Designing a minibinder against an ArsR family transcriptional regulator

Target, an ArsR family transcriptional regulator: MRQLVRTTKAIADESRIRILGALRSRELCVCQLIELLGLAPSTVSKHLSILKNARLVNSRKQGRWMYYRLAGEDAPEAIKTALAWVLSSLADKHRTVEDEQRLIEILKIDPEILCSRQAQTDRCEARV

Starting binder: PPRLIDLSEEELMERIEDETYDAIMRQLERELAEEGVKPEGPPGAPQSMDDYLDAIEEYKRRNQ

Folding the sequences together gives this model.
Amino acid sequence: MRQLVRTTKAIADESRIRILGALRSRELCVCQLIELLGLAPSTVSKHLSILKNARLVNSRKQGRWMYYRLAGEDAPEAIKTALAWVLSSLADKHRTVEDEQRLIEILKIDPEILCSRQAQTDRCEARV
Amino acid sequence: PPRLIDLSEEELMERIEDETYDAIMRQLERELAEEGVKPEGPPGAPQSMDDYLDAIEEYKRRNQ
Repeated sequence: MRQLVRTTKAIADESRIRILGALRSRELCVCQLIELLGLAPSTVSKHLSILKNARLVNSRKQGRWMYYRLAGEDAPEAIKTALAWVLSSLADKHRTVEDEQRLIEILKIDPEILCSRQAQTDRCEARV
Repeated sequence: PPRLIDLSEEELMERIEDETYDAIMRQLERELAEEGVKPEGPPGAPQSMDDYLDAIEEYKRRNQ
């Protein structure tokens, strides 16, 4: 019961749904997700922690970077079913198409450069 | 009442929700600082719960 509630609460957020959609086709680092969502870095880190605690995403370290991906084939069946439902519900939505288009450009940027720019933006006025 | 850093990982993770996340992170930072432990993470990345969990494990290792 507790895990089911944790999972459903984690899905009940627009930004977290967008994160799940963005992870459908690849792993992403936190800086790429910050760039996509345009939210404060701490807010994106919170979303990722909540998704991981709900078992909807996994993380791995590659070099100095933490990468996130959707829970895989070894996840409990309930988690895989929830992800399939979320992803099928997002298919062909305008927001999903826009996010994929932005990701194509974001993925061209070296993650080290992207993270460095975001650290400077936090000290300066962020673009609206 | 036990401090957050003295809870098991399962007990701590049970308390983390949208409404409690920021308060829990701040309390963990305060409790770890009292013990001289600082969470560390990748340079340039925002602090994650995993960074705090690693710091808690360091604290517990020191106090065995």

Every structure and binding outcome here is a computed prediction, not a measurement.

1. Does the variant with Q47F, S48T and D51Y bind more or less avidly than the starting design? Prediction: more avidly, so all three carry forward. Binder Ser48 only grazes target Ser45, whereas Thr48 rests against Val30, Ser45 and Tyr68 and hydrogen-bonds to Tyr68. Binder Asp51 has no stable partner, but Tyr51 lies against target Met66 and hydrogen-bonds to the backbone of Arg64 and Met66. Binder Phe47 makes little contact here. The added packing and bonds probably help, though the mutations share the credit.

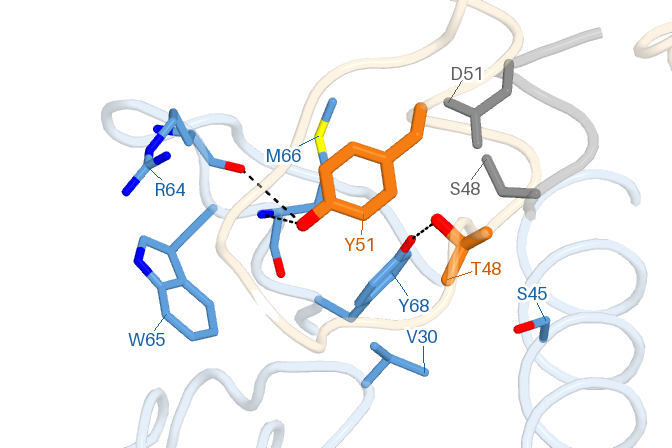
S48T and D51Y, with old side chains gray, new ones orange, and target residues including Val30, Arg64, Met66 and Tyr68 blue. Here and below, any dashes link polar atoms that lie close in one sampled model; only those that persist from model to model count as bonds in the text.

2. Would Y21R with A45L bind less well than the best design so far? Prediction: yes, less well, so both are dropped. Binder Leu45 extends alanine's contact with target Cys115 to Pro41, Gln118 and Ala119. However, binder Arg21 loses the tyrosine's packing against target Ser45, Lys46 and Ser49, and its positive charge may sit poorly beside Lys46.

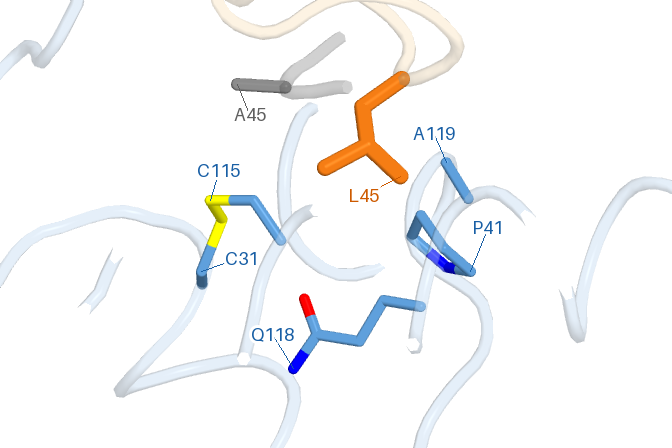
A45L near target Pro41, Cys115, Gln118 and Ala119, with the old binder laid onto the new pose.

3. What is the call on E9D with E17A: keep, cut or indifferent? Prediction: cut; binding worsens greatly. Binder Glu9 has no lasting contact and Glu17 only brushes target Lys46 and Ile50, yet the variant cannot be placed reliably on the target. These sparse contacts do not explain the loss.

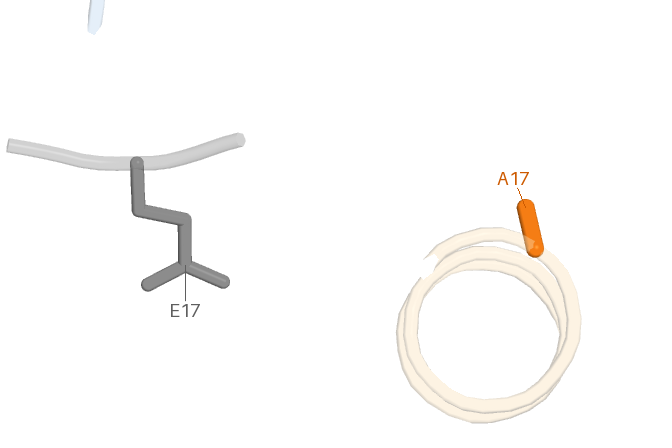
E17A, with the variant laid onto the earlier design's pose.

4. Would Y21N with P42I bind better or worse than the best design so far? Prediction: far worse, and neither stays. The mutations remove the binder's tyrosine ring from target Ser45, Lys46 and Ser49, and its proline from target Arg64 and Trp65. No dependable binding mode emerges. Lost packing or a less rigid loop could be responsible.

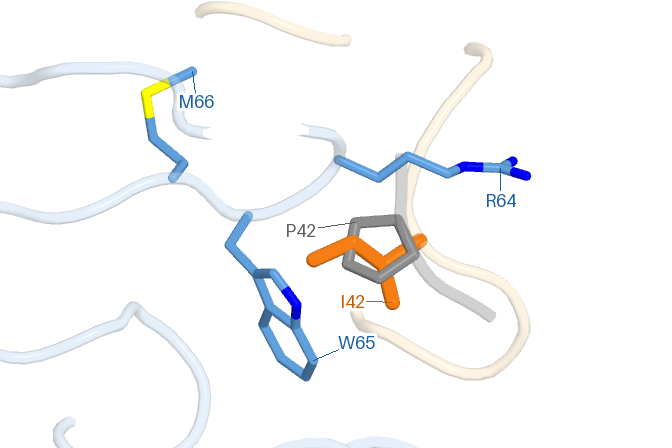
P42I beside target Arg64, Trp65 and Met66.

5. Does the E14T variant bind more or less avidly than the best design so far? Prediction: about equally, and it is not adopted. Both side chains only skim target Arg6 and Asn53, suggesting that this binder position contributes little here.

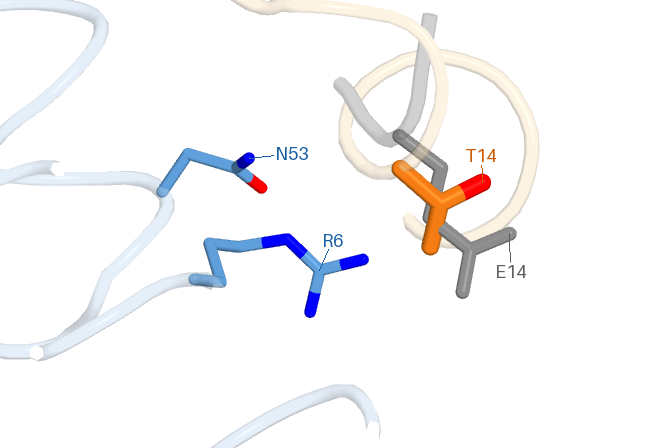
E14T beside target Arg6 and Asn53.

6. Would I16A bind less well than the best design so far? Prediction: no, about as well, and Ile16 stays in the binder. Alanine gives up faint contacts with target Ser49 and Asn53. Changes elsewhere may balance out: binder Asp18 loses its salt bridge to target Arg16, while binder Asp54 settles against target Lys61 and Met66.

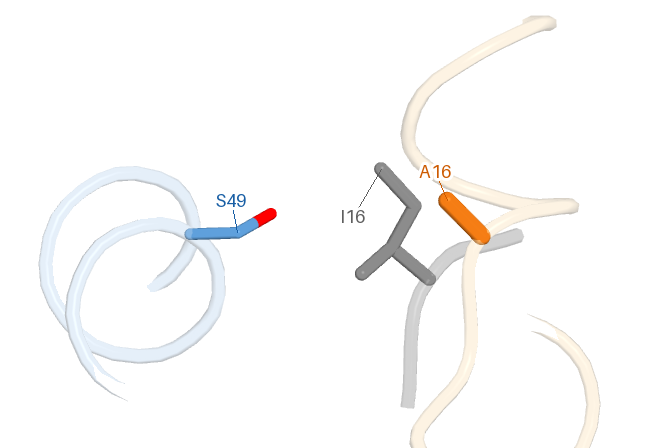
I16A beside target Ser49.

7. E17M with F47M: keep, cut or indifferent? Prediction: cut; binding worsens sharply. Binder Glu17 lightly touches target Lys46 and Ile50, as binder Phe47 does target Ser45. The variant has no convincing placement, which such light contacts cannot explain. As in step 3, position 17 loses its negative charge, but again alongside another mutation.

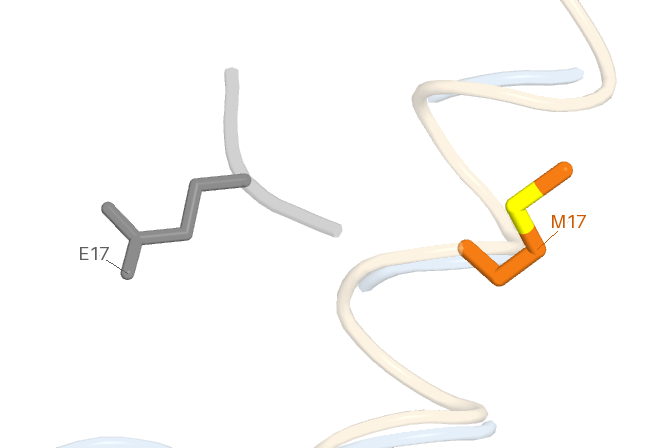
E17M, with the variant superimposed on the earlier design's pose.

8. Would E17D with D18W bind better or worse than the best design so far? Prediction: better, and both carry forward. Binder position 18 trades salt bridges with target Arg16 and Lys46 for tryptophan packing against Thr43, Lys46 and His47, while binder Asp22 takes over the pairing with Lys46. Binder Asp17 keeps the negative charge and just grazes target Ile50. The gain plausibly comes from covering more surface while still pairing the lysine.

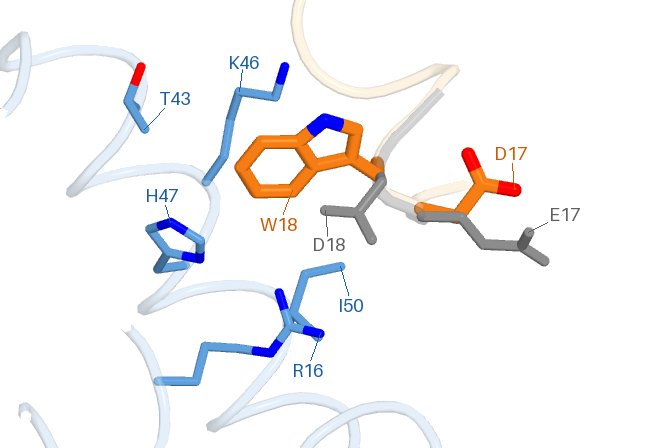
D18W and E17D with target Arg16, Thr43, Lys46, His47 and Ile50.

9. Does the Y51D variant bind more or less avidly than the best design so far? Prediction: much less avidly, so it is discarded. This lone reversal removes the binder ring that lies against target Met66 and the hydrogen bond to that residue's backbone, leaving no reliable complex. Aspartate is probably too short and polar to fill the tyrosine's role.

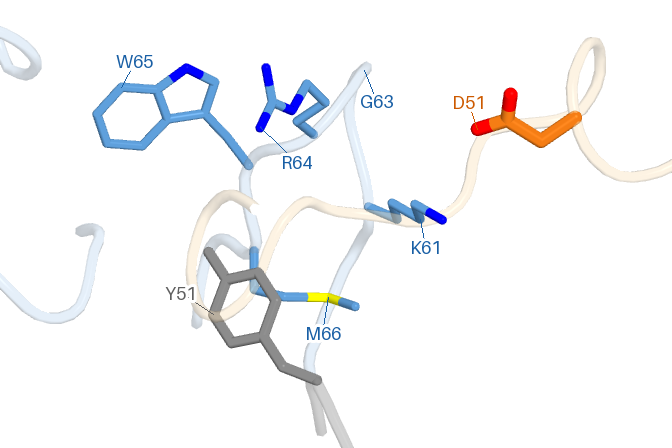
Y51D laid onto the earlier design's pose, near target Lys61, Arg64, Trp65 and Met66.

10. Would P1S with P43G bind less well than the best design so far? Prediction: no, it would bind better, and both are kept. Binder position 1 has no stable contact either way, and position 43 touches the target only lightly. Nearby, binder Phe47 gains packing against target Val30 and Cys31 as binder Pro46 lets go of target Val30, Ile34 and Pro41. Glycine's flexibility may let the loop seat the phenylalanine on this hydrophobic patch.

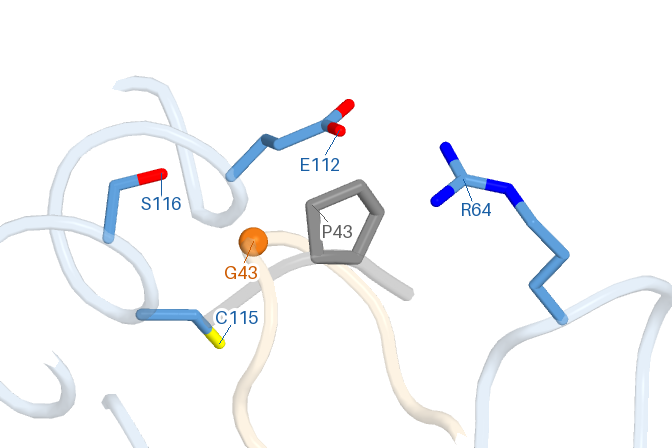
P43G with target Arg64, Glu112, Cys115 and Ser116.

11. What is the call on E14N, F47M and T48I together: keep, cut or indifferent? Prediction: cut; binding worsens greatly. Binder Phe47 by now fills a broad site including target Val30, Cys31, Ile34, Pro41 and Ala119, whereas Met47 merely brushes Ser45. Binder Ile48 still packs but lacks the hydroxyl to bond with target Tyr68. Binder Asn14 replaces salt bridges to target Arg2 and Arg6 with a hydrogen bond to Arg6. Any of these losses may contribute.

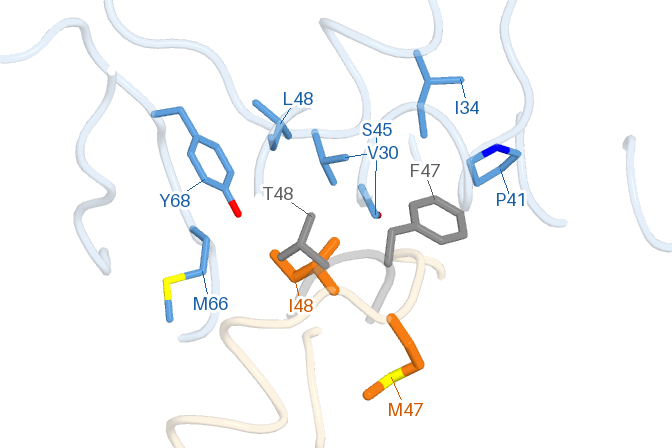
F47M and T48I with target Val30, Ile34, Pro41, Ser45 and Tyr68.

12. Would E14L with D50F bind better or worse than the best design so far? Prediction: far worse, and both are dropped. Binder Glu14 forms salt bridges with target Arg2 and Arg6, while binder Asp50 pairs with target Lys52 and hydrogen-bonds to Ser59 and Tyr68. Hydrophobic side chains can make none of these bonds, which may be why the variant finds no clear position on the target.

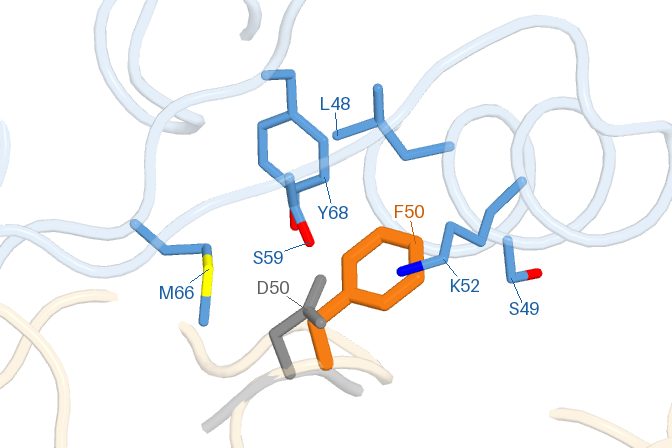
D50F with target Lys52, Ser59, Met66 and Tyr68.

13. Does A45M with D50E bind more or less avidly than the best design so far? Prediction: less avidly, so neither stays. Binder Glu50 preserves aspartate's bonds to target Lys52, Ser59 and Tyr68. Binder Met45 exchanges contact with target Cys115 for Pro41, Ala119 and Asp122. The contacts give no clear cause, although longer side chains might strain the fit.

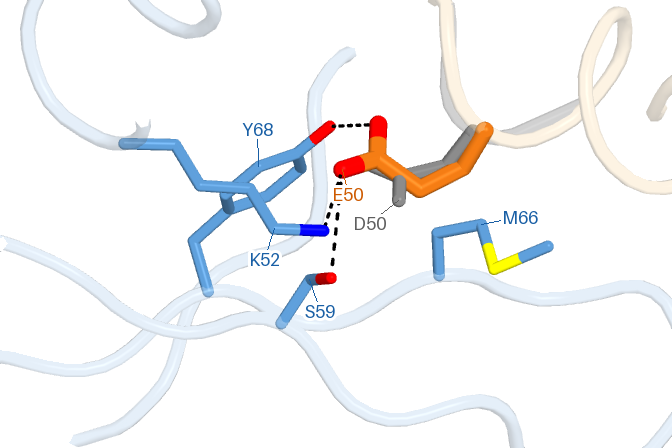
D50E with target Lys52, Ser59, Met66 and Tyr68.

14. Would W18H with F47V bind less well than the best design so far? Prediction: yes, much less well, and both are discarded. Binder His18 still meets target Ile50 and makes a backbone hydrogen bond with Lys46, but loses tryptophan's packing against Lys46 and His47. Binder Val47 leaves the hydrophobic patch around target Val30 and Ile34, which binder Pro46 partly reoccupies. The smaller side chains probably cover too little surface.

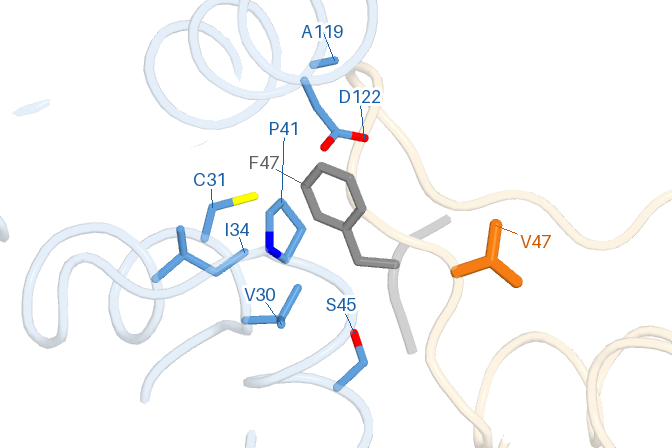
F47V with target Val30, Cys31, Ile34, Pro41 and Ala119.

15. Y21Q: keep, cut or indifferent? Prediction: keep; binding improves. Binder Tyr21 leans against target Ser45, Lys46 and Ser49, whereas Gln21 retains the Lys46 contact and hydrogen-bonds to both serines. Since this mutation comes alone, the gain belongs to it. A neutral amide of this length seems well matched to the serine hydroxyls.

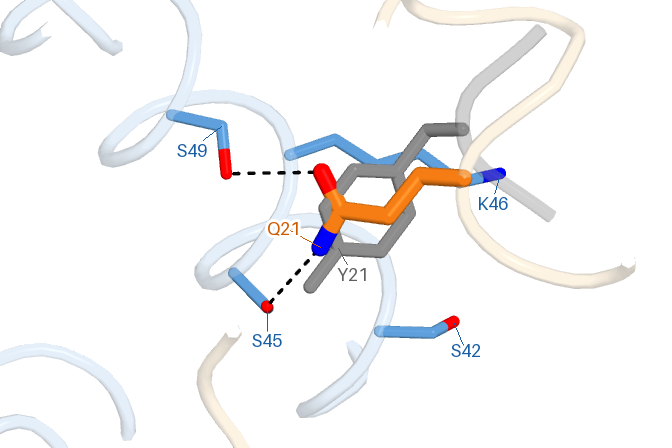
Y21Q with target Ser42, Ser45, Lys46 and Ser49.

16. Would Q21H, Y51H and D54V together bind better or worse than the best design so far? Prediction: far worse, and none is kept. Binder His21 retains the hydrogen bond to target Ser49 but not to Ser45. Binder His51 loses tyrosine's hold on target Met66, and binder Val54 touches target Lys61 without aspartate's salt bridge. Step 9 makes position 51 a likely contributor, though all three may matter.

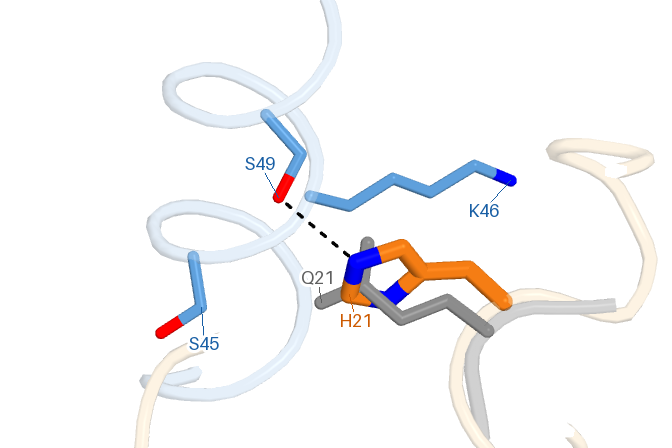
Q21H with target Ser45, Lys46 and Ser49.

17. Does A45E with T48I bind more or less avidly than the best design so far? Prediction: far less avidly, so both are dropped. Binder Glu45 gives up alanine's packing against target Cys115 and hardly reaches Arg123. Binder Ile48 loses threonine's packing and hydrogen bond with target Tyr68. Binder Phe47 also slips off target Val30 and Cys31, suggesting a wider disturbance of the loop.

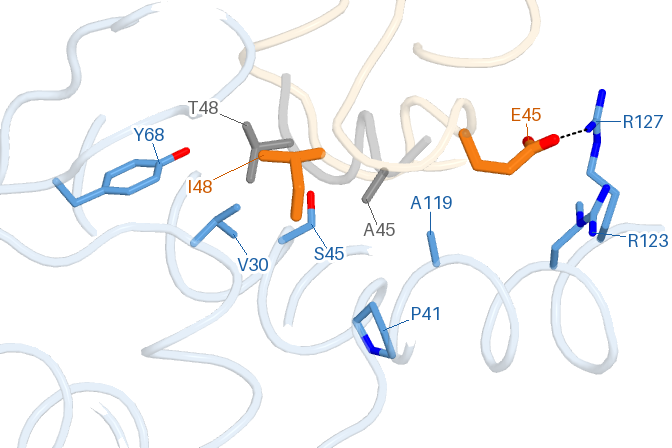
T48I and A45E with target Val30, Ser45, Tyr68 and Arg123.

The best design overall comes from step 15 and carries P1S, E17D, D18W, Y21Q, P43G, Q47F, S48T and D51Y. It is predicted to bind far better than the starting design, with a confidently modelled interface.

Final binder: SPRLIDLSEEELMERIDWETQDAIMRQLERELAEEGVKPEGPGGAPFTMDYYLDAIEEYKRRNQ

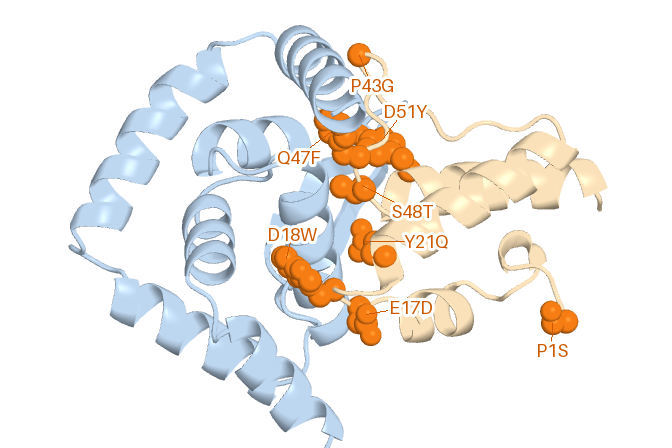
The whole final complex, with the target pale blue, the binder pale orange and side chains that differ from the start as orange spheres.

The predictions favor a binder with large aromatic side chains at three sites: Trp18 against target Thr43, Lys46, His47 and Ile50; Phe47 on the hydrophobic patch around target Val30, Cys31, Ile34 and Pro41; and Tyr51 against target Met66, bonded to its backbone. Of these, only Tyr51 is tested by a lone mutation.

Around them, the predictions favor closely matched polar groups. Binder Gln21 offers an amide to target Ser45 and Ser49, and binder Thr48 a hydroxyl to target Tyr68. Binder Asp22, Asp50 and Asp54 pair with target Lys46, Lys52 and Lys61 respectively, with Asp50 also bonding to target Ser59 and Tyr68. The favored binder loop has Pro42 against target Arg64 and Trp65, followed by small residues at 43 and 45.

The clearest change to avoid is replacing binder Tyr51 with aspartate. On the less certain evidence of combined mutations, the predictions also disfavor smaller side chains at binder positions 18 and 47, larger ones at 45, arginine at 21, losing the hydroxyl at 48, and losing the negative charge at 17 or 50.